# Side-chain swaps in a minibinder against an HTH arsR-type domain-containing protein

Target, an HTH arsR-type domain-containing protein: MEIETAADILAELGNPIRLKVVRLLVKAGRDGVPVGRIQAELAIPSSTLSHHLNHLKSVGLIKQRREHTTLWCVMHYELLEGAIAFLTNECCFGLSTETLKTETVPAEHAA

Starting minibinder: MSRAEKREAFFDKQFELQKKILKQLDEKIKKLGLTQEEFENYFFEEWFANGPGHDEESVRRFALERIEILEEEIKNQ

This is the structural model for those sequences.
């Protein structure tokens, strides 16, 4: 996973409403949750929920699936797990002293 | 501006544009017998499912198409 991809995913999770949506979808399992059920659980306006769902969709964390009159929201579990693993990979290995000549920060991706 | 701030700004701008357009269509929405809020609920769910491009003309066209669909459903009752 590229650092820019992980950063985009993790930034989306940094919003309380989006985080609640993701936790609800993780709890519900791979089949997903009807959008109306998510709205009811969060007790927020439909327009607000749709706004945040489009945020999550834009990074690939969720997708929609229409089934007759029901619109399902489905979590991309492998992507979520990949972003978390990106953070924890190589835990406690230390930094090489030979590379302290500066890789310029991925500051370009931070700017 | 960070990447995250640019993304948030993009979506905020889109959200405000959508709300602006739906306000401009208020008279058509009222003719359906719906409040702004009722039509917004329908519109935003349809946008999540099938929303097109992000420019003003695309948003307006999508909203008018959804109004037309509901007009036809009312006629067929």
């Amino acid at each position: 996973m590229e650092i820019e991809t992980a950063a985009d995913i993790l930034a989306e999770l940094g919003n309380p409403i989006r985080l609640k949506v993701v936790r609800l979808l993780v709890k519900a399992g791979r089949d997903g949750v009807p959008v109306g059920r998510i709205q009811a659980e969060l007790a927020i306006p439909s327009s607000t929920l749709s706004h945040h769902l489009n945020h999550l969709k834009s990074v690939g964390l969720i997708k929609q699936r229409r089934e007759h009159t029901t619109l399902w929201c489905v979590m991309h579990y492998e992507l979520l797990e990949g972003a978390i693993a990106f953070l924890t990979n190589e835990c406690c290995f230390g930094l090489s002293t030979e590379t302290l000549k500066t890789e310029t920060v991925p500051a370009e991706h931070a700017a | 501006m960070s990447r995250a701030e640019k993304r948030e700004a993009f979506f905020d701008k889109q959200f405000e544009l959508q709300k602006k357009i739906l306000k401009q269509l208020d008279e058509k929405i009222k003719k359906l017998g719906l409040t702004q809020e009722e039509f917004e609920n329908y519109f935003f769910e349809e946008w999540f499912a099938n929303g097109p491009g992000h420019d003003e003309e695309s948003v307006r066209r999508f909203a008018l198409e959804r109004i037309e669909i509901l007009e036809e459903e009312i006629k067929n009752q």

The structures and binding effects described here all come from computation, and none has been observed in an experiment.

## F48I

The swap F48I, in the binder's second helix, is predicted to be deleterious. Phe48 lies against the target's Val35, Leu53, Lys57, Ile62, Gln64 and Leu71, and forms a backbone hydrogen bond with Lys57. Isoleucine is also hydrophobic, but shorter and branched near the backbone, so it may be unable to span this largely nonpolar site. The mutant cannot be placed reliably on the target, which leaves that explanation tentative. Phe48 stays.

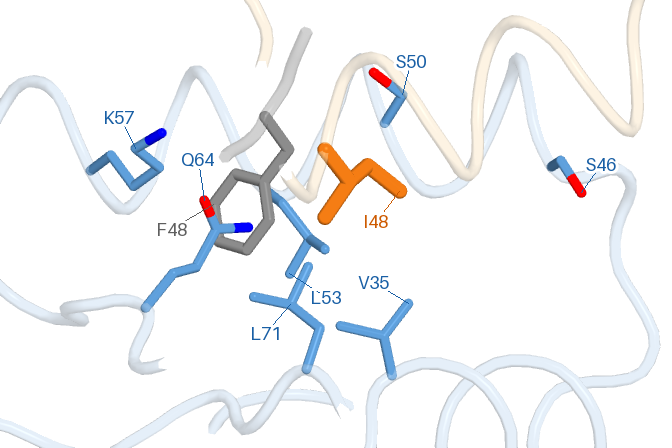
F48I, with the old side chain in gray, the new one in orange and target residues, including Val35, Leu53 and Leu71, in blue. In every panel, a dashed line is a polar contact in that particular model; the description keeps to bonds found in a majority of the models.

## F11Y

In the first helix, F11Y is also predicted to be deleterious. Phe11 rests on Asn54, His55 and Ser58 of a target helix. Tyrosine adds only a hydroxyl, yet the modelled binding mode becomes too uncertain to show what that group does. The starting sequence remains the best design so far.

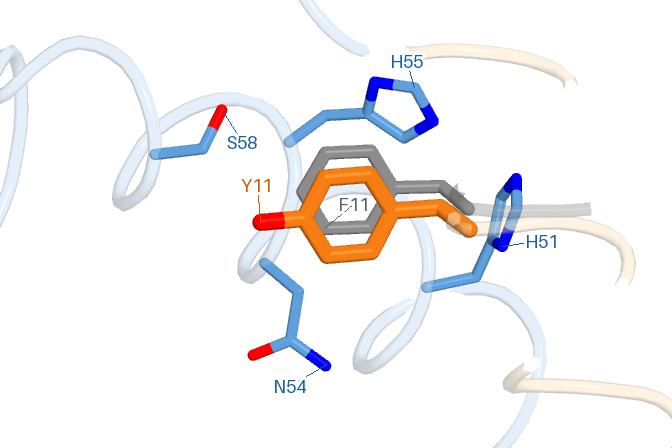
F11Y beside the target's His51, Asn54, His55 and Ser58.

## E45M

The E45M mutant carries a swap that is predicted to be beneficial. Glu45, in the second helix, touches the target's Leu71, whereas methionine lies against Val35, Ser46, Leu49 and Ser50. A flexible, uncharged chain plausibly suits this partly hydrophobic patch. Its neighbors adjust: binder Phe48 trades target Val35 for Asn54, and binder Phe44 stops packing against target Ser50. Met45 is carried forward.

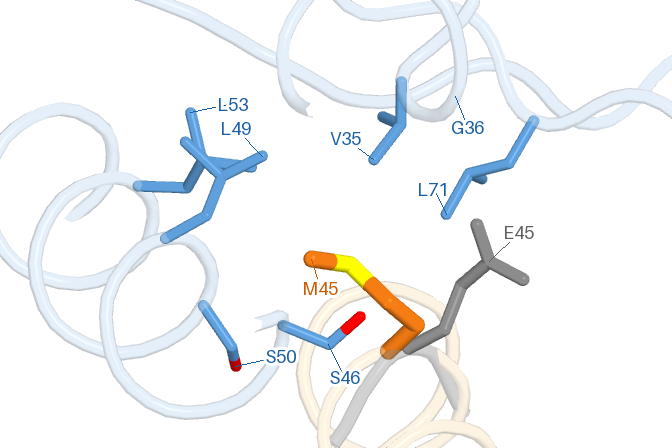
E45M with the target's Val35, Ser46, Leu49, Ser50 and Leu71.

## F15L

F15L, in the first helix, is predicted to be strongly beneficial. Phenylalanine contacts the target's Ser47, and leucine keeps that contact while adding His51. In the second helix, Asn41 gains a hydrogen bond to target Ser46, and Phe44 settles against target Ser46 and Ser50. Binder Met45 and Phe48 give up target Leu49 and Asn54, respectively.

The smaller side chain may let both helices seat better, which would explain gains beyond the swapped residue. The best design so far now holds Met45 and Leu15.

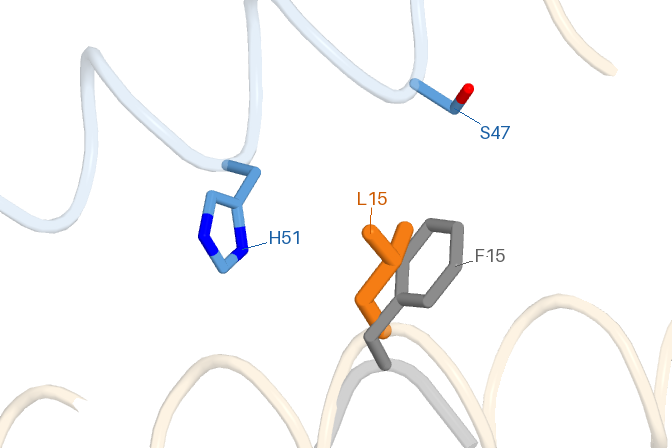
F15L next to the target's Ser47 and His51.

## F48I with Met45 and Leu15

On this new background, F48I is predicted to be strongly deleterious. This time the contacts can be read. Isoleucine touches the target's Val35, Ser50, Leu53 and Leu71, but misses Lys57, Ile62 and Gln64. Backbone hydrogen bonds also vanish, from binder residues 44, 48 and 49 to target Ser50, Lys57 and Gln64, respectively. The ring therefore seems both to fill the site and to hold the nearby backbone in position. Phe48 is retained.

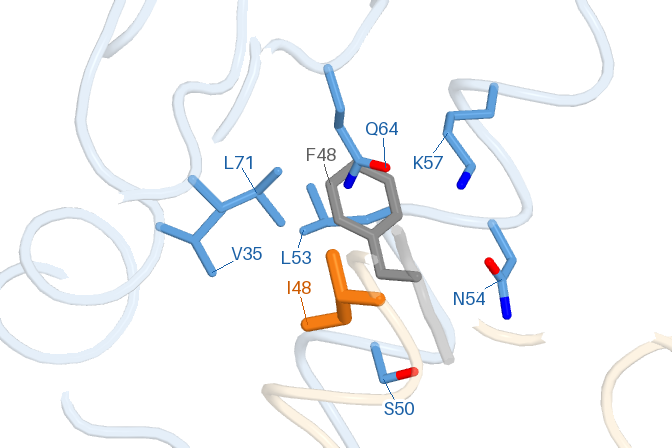
F48I among the target's Val35, Ser50, Leu53, Lys57, Gln64 and Leu71.

## F11Y with Met45 and Leu15

A deleterious effect is again predicted for F11Y. Tyrosine meets the same target residues as phenylalanine, Asn54, His55 and Ser58, so the contacts do not explain the decline. One possibility is that the hydroxyl gives up some water without finding a hydrogen-bond partner. The swap is dropped.

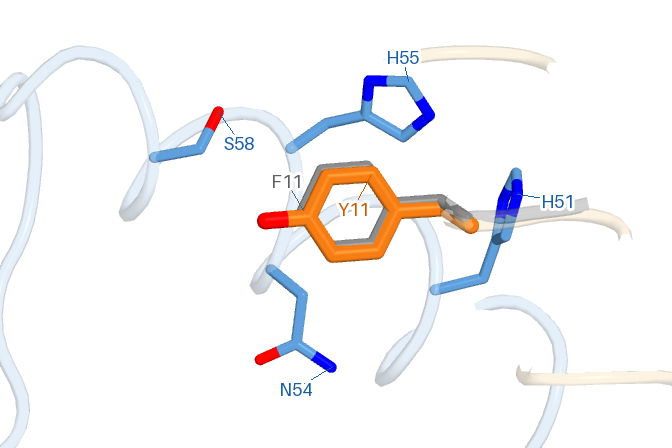
F11Y against the target's Asn54, His55 and Ser58.

## F11M

The methionine swap, F11M, is likewise predicted to be deleterious. It preserves contact with the target's Asn54 and His55 but loses Ser58. A flexible chain probably covers this helix surface less well than a flat ring. Together with the tyrosine mutants, this suggests a preference for an aromatic side chain without a polar tip, and Phe11 stays.

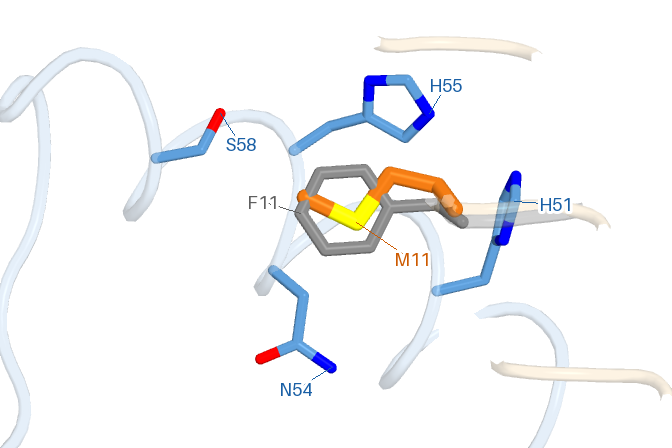
F11M with the target's His51, Asn54, His55 and Ser58.

## A49Q

A49Q, in the second helix, is predicted to be strongly deleterious. Ala49 touches the target's Leu71 and forms a backbone hydrogen bond with Gln64. Glutamine keeps both, and adds packing and a hydrogen bond with target Arg66. Next door, however, binder Phe48 loses its backbone hydrogen bond to target Lys57. The new contacts may come at the price of disturbing that residue, although the size of the penalty is hard to explain. Alanine is kept.

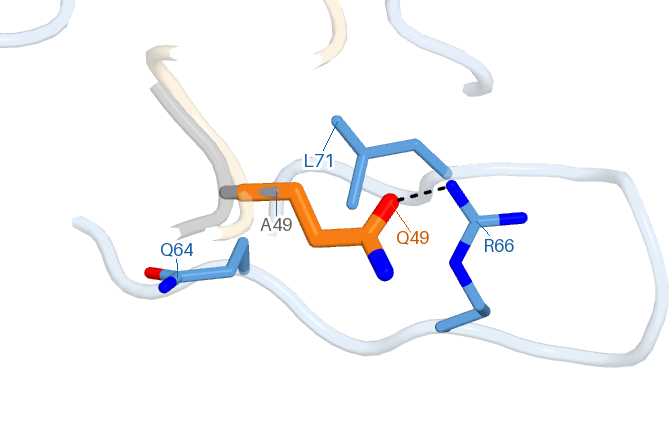
A49Q near the target's Gln64, Arg66 and Leu71.

## R7L

For R7L, in the first helix, the predicted effect is strongly deleterious. Arg7 forms salt bridges with the target's Asp8 and Glu12, donates a hydrogen bond to the Asp8 backbone and rests against Val59. Leucine can offer neither the charge nor the side-chain hydrogen bond. The mutant has no dependable modelled position on the target, consistent with Arg7 anchoring the binder at this acidic patch. The arginine remains.

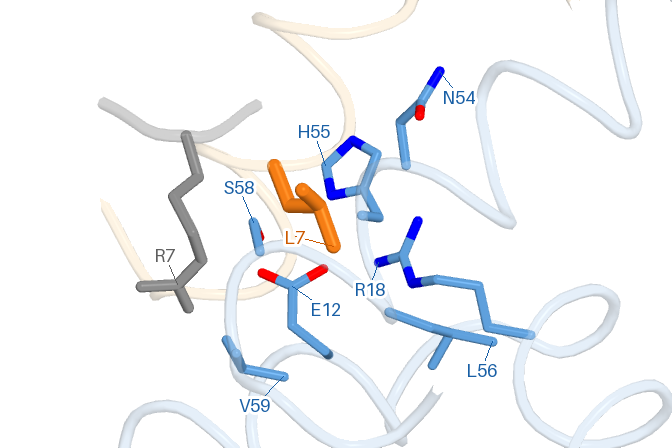
R7L, laid onto the earlier design's pose, with target residues including Glu12, Ser58 and Val59.

## K19F

Farther along the first helix, K19F is predicted to be beneficial. Lysine only grazes the target's Ser47, while phenylalanine packs against it, perhaps because a rigid ring offers a steadier surface than a mobile, charged chain. Elsewhere, binder Gln14 gains a hydrogen bond to target Asn54 and binder Phe48 reaches target Cys73, while binder Glu8 leaves target His55. Phe19 joins Met45 and Leu15 in the best design so far.

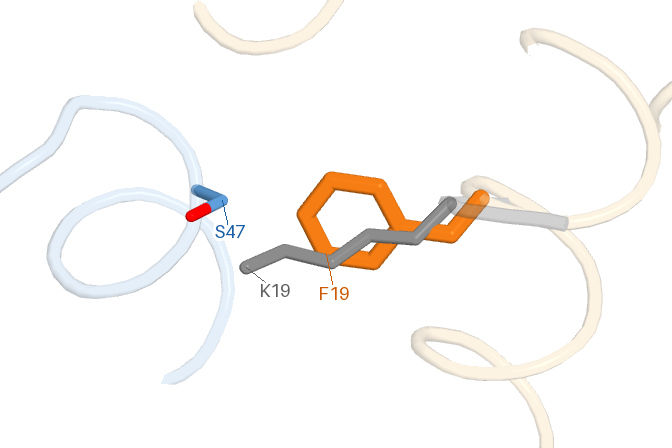
K19F beside the target's Ser47.

## A49E

The A49E swap is predicted to be neutral. Glutamate retains alanine's backbone hydrogen bond to target Gln64 and its contact with Leu71, adds packing against Gln64 and Arg66, and forms a salt bridge with Arg66. Unlike glutamine, tried before Phe19 was present, it spares the backbone bond between binder Phe48 and target Lys57. The charge pairing may merely repay the cost of desolvating and ordering a longer side chain. Ala49 stays.

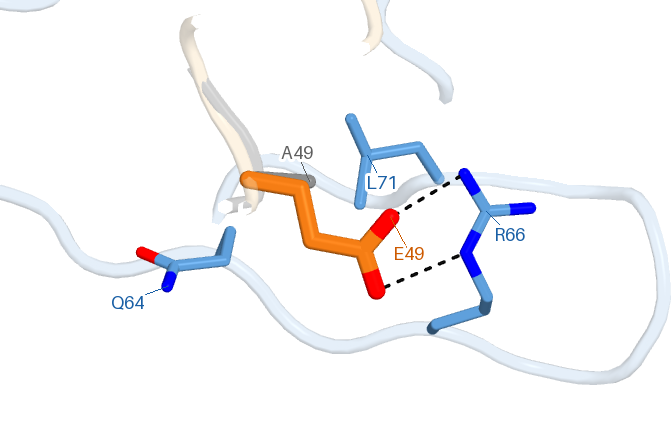
A49E with the target's Gln64, Arg66 and Leu71.

## E46Y

E46Y, also in the second helix, is predicted to be strongly deleterious. Glu46 forms a salt bridge with the target's Arg66, whereas tyrosine finds no lasting partner. Binder Gln14 and Phe48 also lose target Asn54 and Cys73, respectively, while binder Glu8 returns to target His55. Removing the negative charge that faces Arg66 is the likeliest cause of the decline. Glu46 is retained.

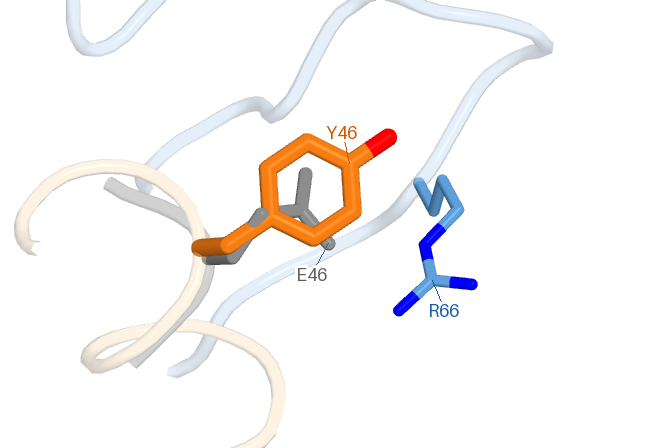
E46Y and the target's Arg66.

## I67Y

In the third helix, I67Y is predicted to be neutral. Neither isoleucine nor tyrosine makes sustained contact with the target, so the added ring presumably has nothing to recognize. The best design so far is unchanged.

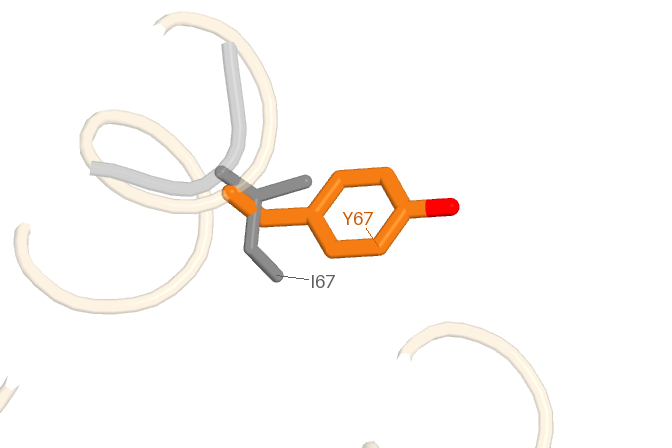
I67Y, with no target residue close enough to be drawn.

## M45E

Restoring the original glutamate with M45E is predicted to be neutral. Methionine's contacts with the target's Val35 and Ser46 give way to one with Leu71, and binder Gln14 loses its hydrogen bond to target Asn54. The earlier advantage of methionine thus seems to depend on context: with Leu15 and Phe19 present, it no longer touches target Leu49 or Ser50, and either residue serves about equally. Met45 is kept.

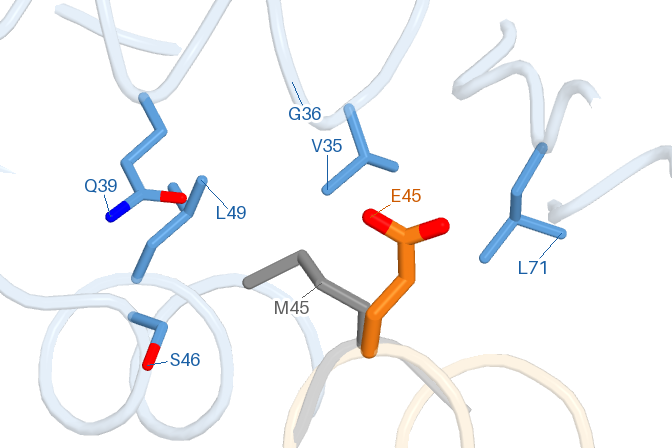
M45E with target residues including Val35, Ser46 and Leu71.

## F48Q

The polar swap F48Q is predicted to be deleterious. Glutamine forms hydrogen bonds with the target's Ser50, Asn54 and Gln64, and packs against Ser50 and Leu53. It abandons the ring's contacts with Val35, Lys57, Ile62, Leu71 and Cys73. As with isoleucine, the backbone hydrogen bonds from binder residues 44, 48 and 49 disappear. The new polar bonds apparently cannot make up for these losses, so Phe48 stays.

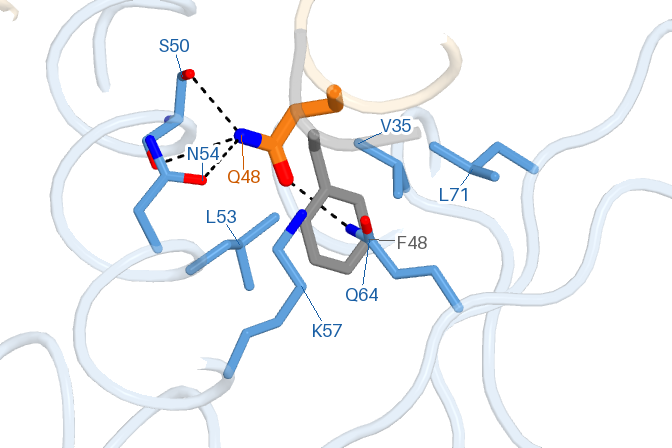
F48Q among target residues including Ser50, Leu53, Asn54 and Gln64.

## F48R

With F48R, the prediction is strongly deleterious. Arginine touches the target's Ser50, Leu53 and Gln64, but misses most of phenylalanine's hydrophobic partners and gains no salt bridge. The backbone bond to target Lys57 is lost, as are the bonds from binder Gln14 to target Asn54 and binder Ala49 to target Gln64. An unpaired positive charge probably suits this nonpolar site poorly. The swap is dropped.

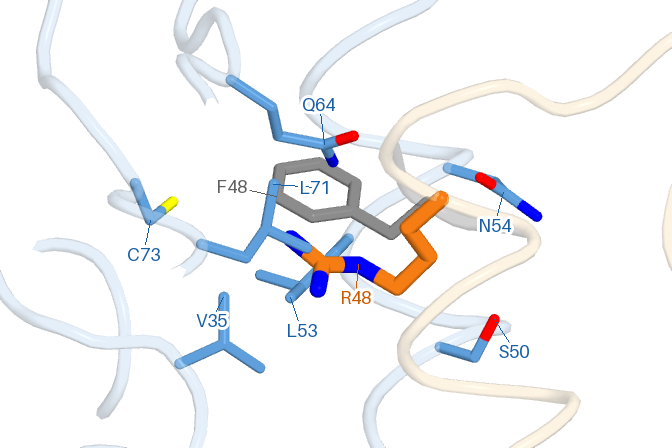
F48R with target residues including Ser50, Leu53, Gln64 and Leu71.

## A4Y

A4Y, near the start of the first helix, is predicted to be deleterious. Alanine scarcely reaches the target's Ala11, and tyrosine packs against it. However, binder Arg7 loses all its interactions with target Asp8, gaining a hydrogen bond to target Ser58 instead. Binder Glu8 pairs with target Arg18 but also comes close to the like-charged Glu12. The bulky ring appears to buy local packing by upsetting the charge network, and Ala4 remains.

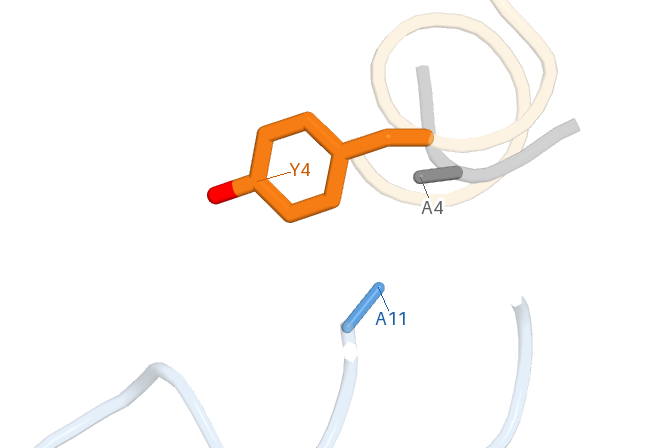
A4Y next to the target's Ala11.

## What the target asks of a binder

The best design overall combines E45M, F15L and K19F, and is predicted to bind far better than the starting sequence, with a confidently modelled interface.

Final minibinder: MSRAEKREAFFDKQLELQFKILKQLDEKIKKLGLTQEEFENYFFMEWFANGPGHDEESVRRFALERIEILEEEIKNQ

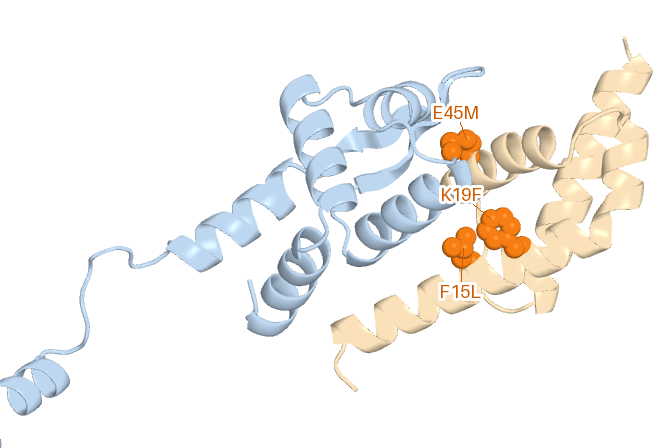
The final complex, with the target in pale blue, the binder in pale orange and the side chains that differ from the start as orange spheres.

The predictions favor phenylalanine at binder position 48, filling the site lined by the target's Val35, Leu53, Ile62, Leu71 and Cys73, with backbone hydrogen bonds from binder residues 44, 48 and 49 intact. They also favor phenylalanine at binder position 11, over target Asn54, His55 and Ser58. Complementary charges complete the core pattern: binder Arg7 faces target Asp8 and Glu12, and binder Glu46 faces target Arg66. Binder Arg3, Gln14 and Asn41 add polar contacts whose importance is untested.

Near target Ser47, the preferred binder residues are leucine at 15 and phenylalanine at 19. Leu15 brings the largest predicted gain yet is not among the final design's main contacts, so it may act by making room. Binder position 45 accepts methionine or glutamate, 49 accepts alanine or glutamate, and 67 tolerates tyrosine.

The swaps to avoid are branched, polar or charged replacements of Phe48, tyrosine or methionine at 11, loss of the charge at 7 or 46, glutamine at 49 and a bulky ring at 4. In these predictions, a new contact is seldom worth having if it displaces the packing, backbone bonds or salt bridges already in place.